# Reading a minibinder interface on MraZ

The binder covers a mostly helical surface of the transcriptional regulator MraZ from Algimonas, where exposed hydrophobic side chains lie among charged ones, beside a short stretch of strand. The binder, an 87-residue miniprotein, meets it mainly with two strands and a helix. All structures and outcomes here come from a structure prediction model, without experimental confirmation.

Target sequence: MFLSTSTNTIDAKGRTSVPSAFRDTVGDDAAIFVWPSMRGEFLEGGGKALMESIQCEIFDRVSDGSLSPEQAEAQQVMLLGEARRLGYDKTGRFVLPEAFRDHAALTDAATFVGLGNRFQIWNPAAHENRKAEMRERVKNTPLVMGIVRPS

Starting binder: MKKKKSIIVAPFFAEMDDDTFRPVAEIRFNRRTKKLSAKARDDQFKLKNERIKKDLKRFLKRVLKRRGLSDEQTEKQVKKVIKELKQ

Backbone model:
């Protein structure tokens, strides 16, 4: 699972690091799969298993009628068609493409946010603003107890 | 309100050697007969890349198994589809 939040620097050539905890989750493939989010100015990503699950999920939703073929193709183009495999070295270093840095307004640092089977990459200031918004939303909302279970 | 179709059509996106994803095959599934078929998206596509072939096999197996086919039925259909794409 991709867990925890950490912030790593981005150098002048666009190199940054995959957090060590995320590298443990990825394992021997030594690559992450990243795309610009359709939901905002941040990047979404995961491992190869996530990419395979997304394709199967879209196929399932076309099959059960919850997506039209046209809607499904649009999502595939905007997600899979924009996705990149980003290989990283033994210390976790990889190059974030310029188009991805532009989409997420990244300059000298990136915040990696683990979300279980996937992660996000944020501009650090934008992530702090997002956290403040989320903190306000949960004040009056009962927590989902099923998310936090002992192993 | 959209009606369910008996034949489901969707592209399969493969991880290319340049680390991008591109639609390389059109996958068709008949919900009534539980049969898969596939067609290359263009005349230049041939299923020669072993990694792409392995990835496609995994995708097809998941599609069929999620629809209740046995391991035997799944392997048979996947073999047939891969053979048809190798033209």

Substitutions are always in the binder. Each design is built on and compared with the parent, the best design so far.

## Design 1

Q: What does p.Phe13Trp do?

A: Predicted affinity increases, and this becomes the parent. Binder residue 13, on the first strand, keeps its backbone hydrogen bond to target Gln55 and its packing against Gln76 and Leu80. The larger indole also reaches target Val77 and Gly81, probably burying more hydrophobic surface.

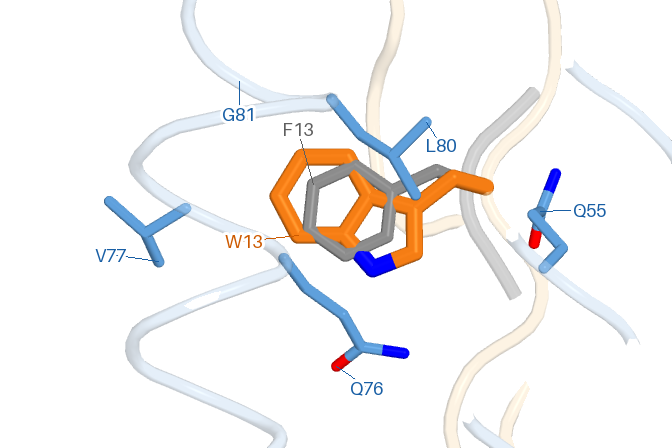
Substitution p.Phe13Trp near target Gln55, Gln76, Val77, Leu80 and Gly81, with the old side chain gray, the new orange and the target blue. These views use one predicted model apiece and draw its polar contacts as dashes; the description keeps to bonds found in a majority of the models.

## Design 2

Q: How does p.Pro11Leu/p.Phe12Leu/p.Arg67Leu fare?

A: It scores far below the parent, and the model cannot place it reliably. In the parent, binder Pro11 and Phe12 rest on target Gln76 and Gln55, while helix residue Arg67 touches target Phe59, Asp60 and Ser63. Any of the substitutions could be responsible.

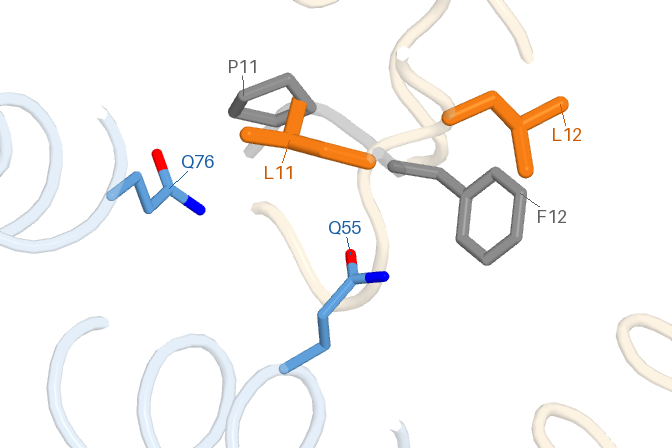
Substitutions p.Pro11Leu/p.Phe12Leu, overlaid on the parent's pose, with target Gln55 and Gln76.

## Design 3

Q: What follows from p.Asp19Ala/p.Arg58Ser?

A: The pair is predicted to weaken binding. On the binder's second strand, Ala19 keeps the backbone pairing with target Arg85 but loses the salt bridge. On its helix, Ser58 replaces a salt bridge to target Glu52 with a hydrogen bond. Binder Glu15 also loses its bridge to target Lys48, so reduced charge pairing is a plausible cause.

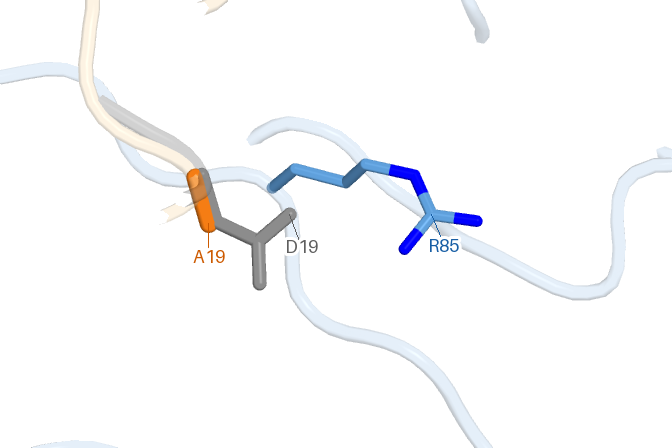
Substitution p.Asp19Ala beside target Arg85.

## Design 4

Q: How does the helix take p.Arg51Glu/p.Arg62Trp/p.Arg66Phe?

A: The modelled interface deteriorates sharply. Binder Glu51 ends a like-charge approach to target Lys48 but finds no steady partner. Trp62 spreads from target Cys56 onto Phe59 and Asp60, while binder Phe66 gives up the salt bridge to Asp60. Aromatic bulk may suit this acidic stretch poorly, though the effects are not separated.

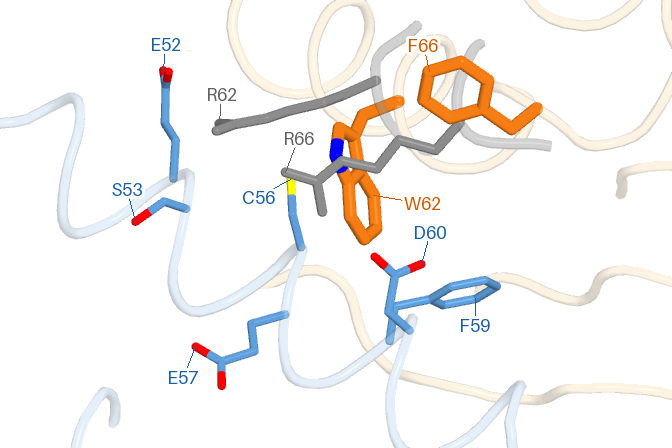
Substitutions p.Arg62Trp/p.Arg66Phe near target Glu52, Ser53, Cys56, Glu57, Phe59 and Asp60.

## Design 5

Q: What comes of p.Lys3Arg/p.Glu15Asp/p.Arg67His?

A: Predicted affinity decreases. Binder loop residue 3 has no steady contact either way, and Asp15 keeps glutamate's partners, target Phe33, Lys48 and Arg85. Binder His67 still hydrogen-bonds to target Ser63 but loses Phe59 and Asp60. That loss is the most visible, but need not be the cause.

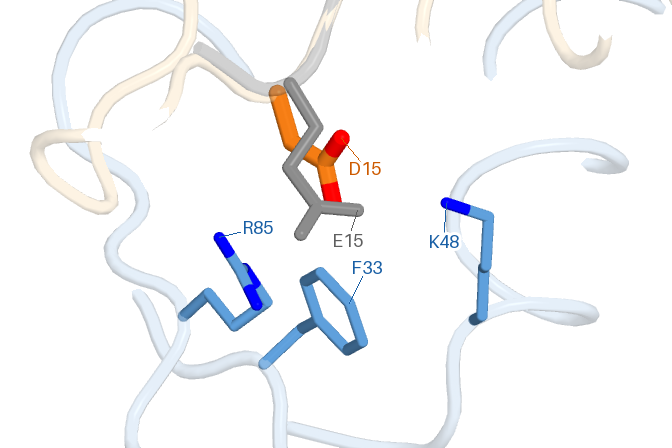
Substitution p.Glu15Asp with target Phe33, Lys48 and Arg85.

## Design 6

Q: What is the effect of p.Glu15Leu/p.Val63Ile?

A: The pair is predicted to strengthen binding and is carried forward with Trp13. On the binder's first strand, Leu15 gives up salt bridges to target Lys48 and Arg85, packing against Phe33 and Arg85. A nonpolar side chain may suit that aromatic ring better than a carboxylate. Binder Ile63 touches target Phe59, as valine did.

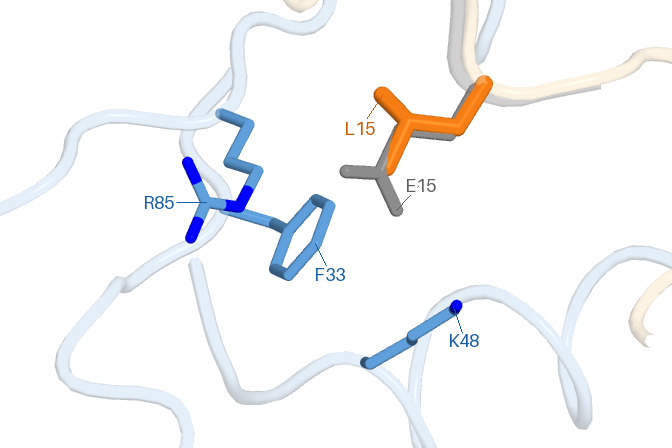
Substitution p.Glu15Leu with target Phe33, Lys48 and Arg85.

## Design 7

Q: Does p.Ile8Val/p.Asp19Gly alter the prediction?

A: It scores level with the parent, which stays. The shorter binder Val8 keeps target Phe59 and Ser63 but loses Val62. Binder Gly19 holds target Arg85 through the backbone alone, suggesting that this salt bridge is dispensable.

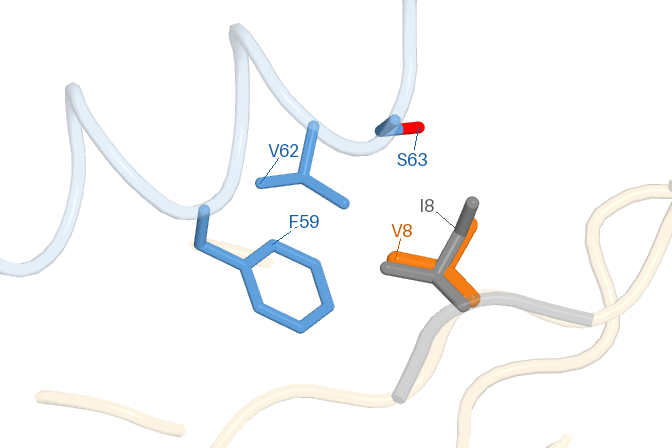
Substitution p.Ile8Val with target Phe59, Val62 and Ser63.

## Design 8

Q: Where does p.Trp13Val/p.Arg58Met/p.Phe59Asn land?

A: It is expected to be a much weaker binder. Binder Val13 still packs against target Leu80 but no longer reaches Gln76, Val77 or Gly81. Binder Met58 loses the bridge to target Glu52. The binder's Phe59 lay against target Gln55, Cys56 and Phe59, whereas asparagine only grazes the surface. Losing both aromatic rings probably hollows out the interface.

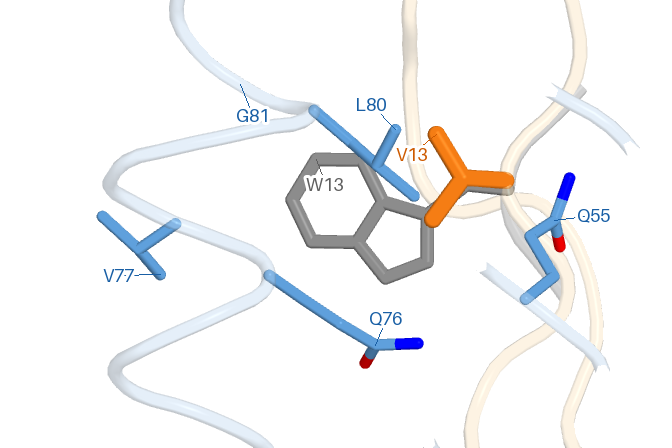
Substitution p.Trp13Val with target Gln55, Gln76, Val77, Leu80 and Gly81.

## Design 9

Q: What happens with p.Ile8Val/p.Trp13Pro/p.Asp19Gly?

A: Predicted affinity decreases steeply. The other two substitutions were neutral together in design 7, which singles out binder Pro13. It keeps the backbone bond to target Gln55 but packs only against Leu80, and binder Phe12 slips off Gln55. Proline probably leaves the indole's space empty and may distort the strand.

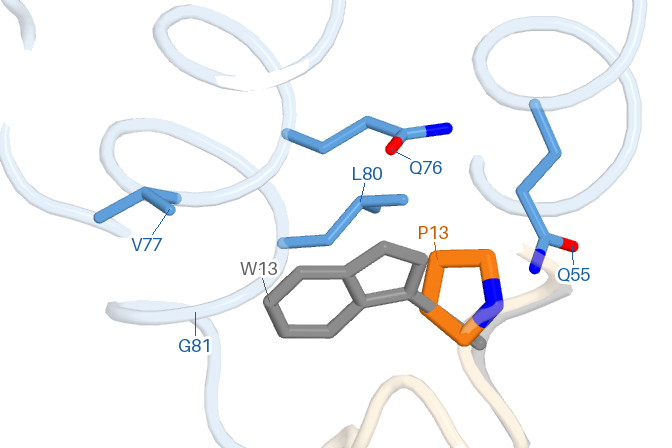
Substitution p.Trp13Pro with target Gln55, Gln76, Val77, Leu80 and Gly81.

## Design 10

Q: What does p.Pro11Gly do on its own?

A: It scores far below the parent, with no dependable binding position. Binder Pro11 lay against target Gln76, and its ring may also hold the first strand in shape. Neither glycine nor the leucine of design 2 offers that constraint.

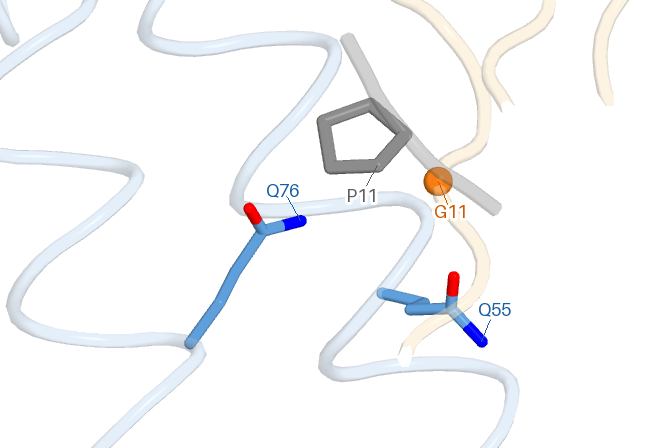
Substitution p.Pro11Gly, overlaid on the parent's pose, with target Gln55 and Gln76.

## Design 11

Q: How does p.Ile8Val/p.Ala10Val/p.Arg31Lys compare?

A: The modelled interface improves, and all three substitutions join the parent. Binder Val10 reaches target Val62 as well as Phe59, while Val8 keeps isoleucine's contacts. Binder loop residue Lys31 preserves the hydrogen bond to target Ser63's backbone. Binder Trp13 and the Pro11 backbone gain hydrogen bonds to target Gln76. Snugger strand packing is plausible, but no substitution is isolated.

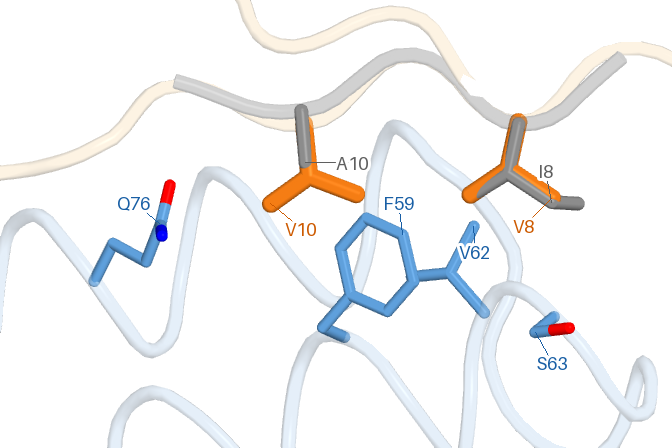
Substitutions p.Ile8Val/p.Ala10Val with target Phe59, Val62, Ser63 and Gln76.

## Design 12

Q: How does the second strand take p.Asp19Asn/p.Phe21Ile?

A: Predicted affinity holds steady, so the parent remains. Binder Asn19 exchanges the salt bridge to target Arg85 for a hydrogen bond. Binder Ile21 keeps target Phe33 and Leu80 but loses Met51 and Ala83. A new hydrogen bond from binder Arg22 to target Gly81's backbone may compensate.

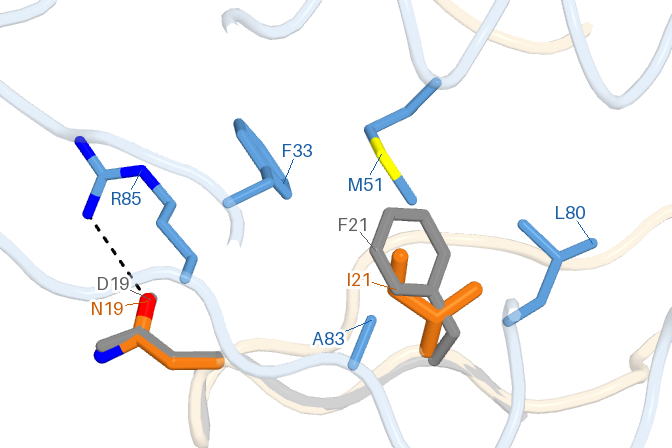
Substitutions p.Asp19Asn/p.Phe21Ile with target Phe33, Met51, Leu80, Ala83 and Arg85.

## Design 13

Q: What results from p.Ile63Val/p.Arg67Gln?

A: The design scores about even with the parent and is not kept. Binder Val63 touches target Cys56 as well as Phe59. Binder Gln67 merely brushes target Asp60 and Ser63, so arginine's contacts appear expendable here.

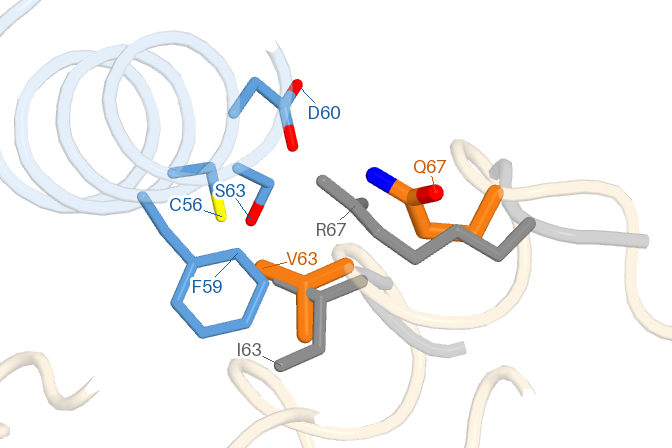
Substitutions p.Ile63Val/p.Arg67Gln with target Cys56, Phe59, Asp60 and Ser63.

## Design 14

Q: What about p.Asp19Glu?

A: Predicted affinity is essentially unchanged, and aspartate stays. The longer acid keeps the backbone pairing, packing and salt bridge with target Arg85. With glycine and asparagine also tolerated, design 3's decline may owe more to binder position 58.

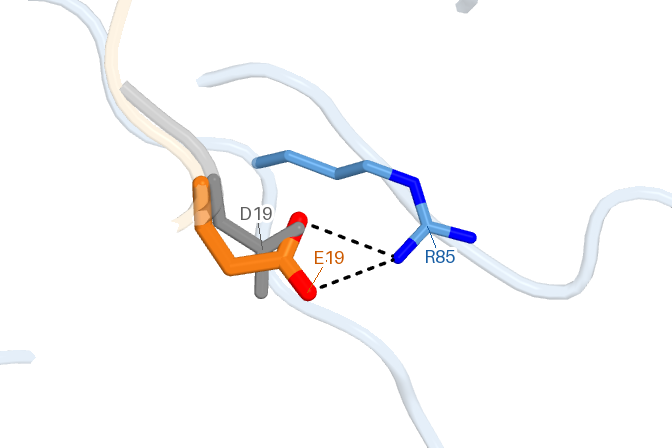
Substitution p.Asp19Glu beside target Arg85.

## Design 15

Q: What is the outcome of p.Thr20Tyr?

A: It is expected to bind about as well as the parent, which is retained. Binder Thr20, on the second strand, hardly meets target Ala83 and Arg84. Tyrosine packs against Arg84 and hydrogen-bonds to it, yet the added contact brings no evident benefit.

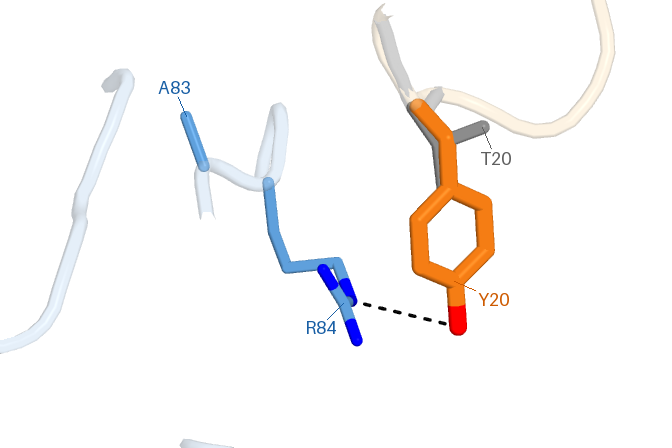
Substitution p.Thr20Tyr with target Ala83 and Arg84.

## Design 16

Q: How does p.Arg66Gln fare?

A: It scores alongside the parent and is set aside. Binder Gln66 loses the salt bridge to target Asp60, perhaps at little cost because binder Arg67 also pairs with that acid. Losing this bridge alone is therefore unlikely to explain design 4.

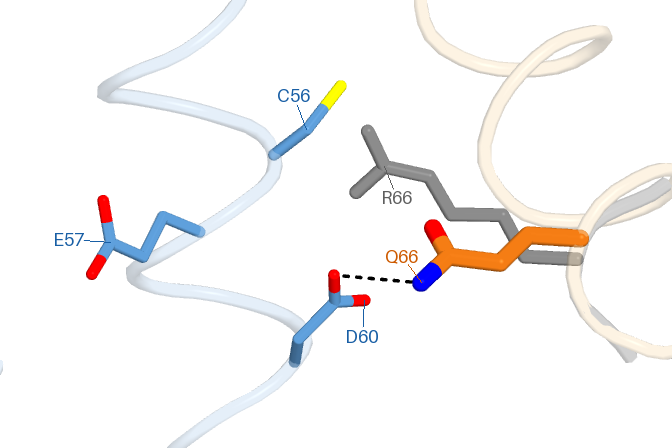
Substitution p.Arg66Gln with target Cys56, Glu57 and Asp60.

## Design 17

Q: What does p.Arg67Gln do alone?

A: Predicted affinity barely moves, and the parent stands. Glutamine gives up the packing on target Phe59, the bridge to Asp60 and the hydrogen bond to Ser63. Binder Arg66 may cover Asp60. Lost arginine contacts thus seem an incomplete explanation for design 5.

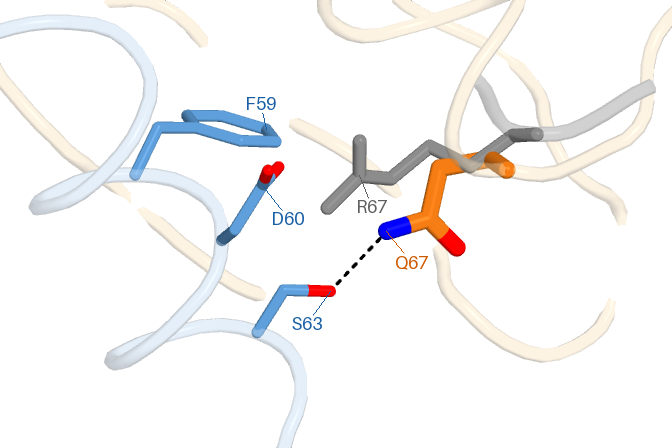
Substitution p.Arg67Gln with target Phe59, Asp60 and Ser63.

## Design 18

Q: What does p.Ile63Val do alone?

A: The modelled interface is comparable, and isoleucine stays. Either branched side chain packs against target Phe59. This suggests that Leu15 supplied design 6's gain, although the background now differs.

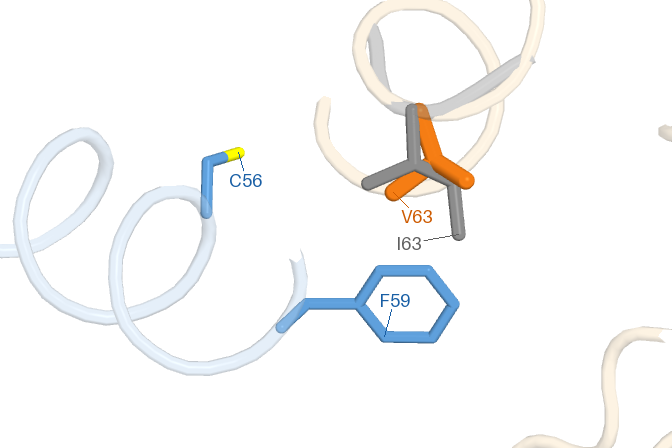
Substitution p.Ile63Val with target Cys56 and Phe59.

## What the target wants

Design 11 is the best overall and scores far above the start, with a confidently predicted interface. It carries p.Ile8Val/p.Ala10Val/p.Phe13Trp/p.Glu15Leu/p.Arg31Lys/p.Val63Ile.

Final binder: MKKKKSIVVVPFWALMDDDTFRPVAEIRFNKRTKKLSAKARDDQFKLKNERIKKDLKRFLKRILKRRGLSDEQTEKQVKKVIKELKQ

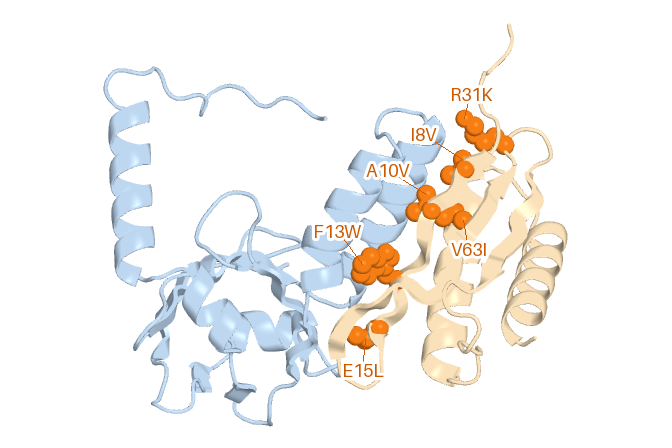
The final complex, with the target pale blue, the binder pale orange and side chains that differ from the start as orange spheres.

The predictions favor a hydrophobic interface anchored by the binder's first strand. The clearest preferences are proline at binder position 11, beside target Gln76, and tryptophan at 13, across target Gln76, Val77, Leu80 and Gly81. Evidence from combined substitutions also favors leucine at 15 against target Phe33 and valines at 8 and 10 against target Phe59 and Val62. On the binder's helix, it supports keeping Phe59 and the Arg58 that pairs with target Glu52.

Binder positions 21 and 63 accept the hydrophobic alternatives tried, and position 19 seems to need mainly its backbone pairing with target Arg85. Either binder Arg66 or Arg67 can become glutamine, though losing both is untested.

The predictions argue against replacing binder Pro11, shrinking Trp13, or combining aromatics at 62 and 66 with glutamate at 51.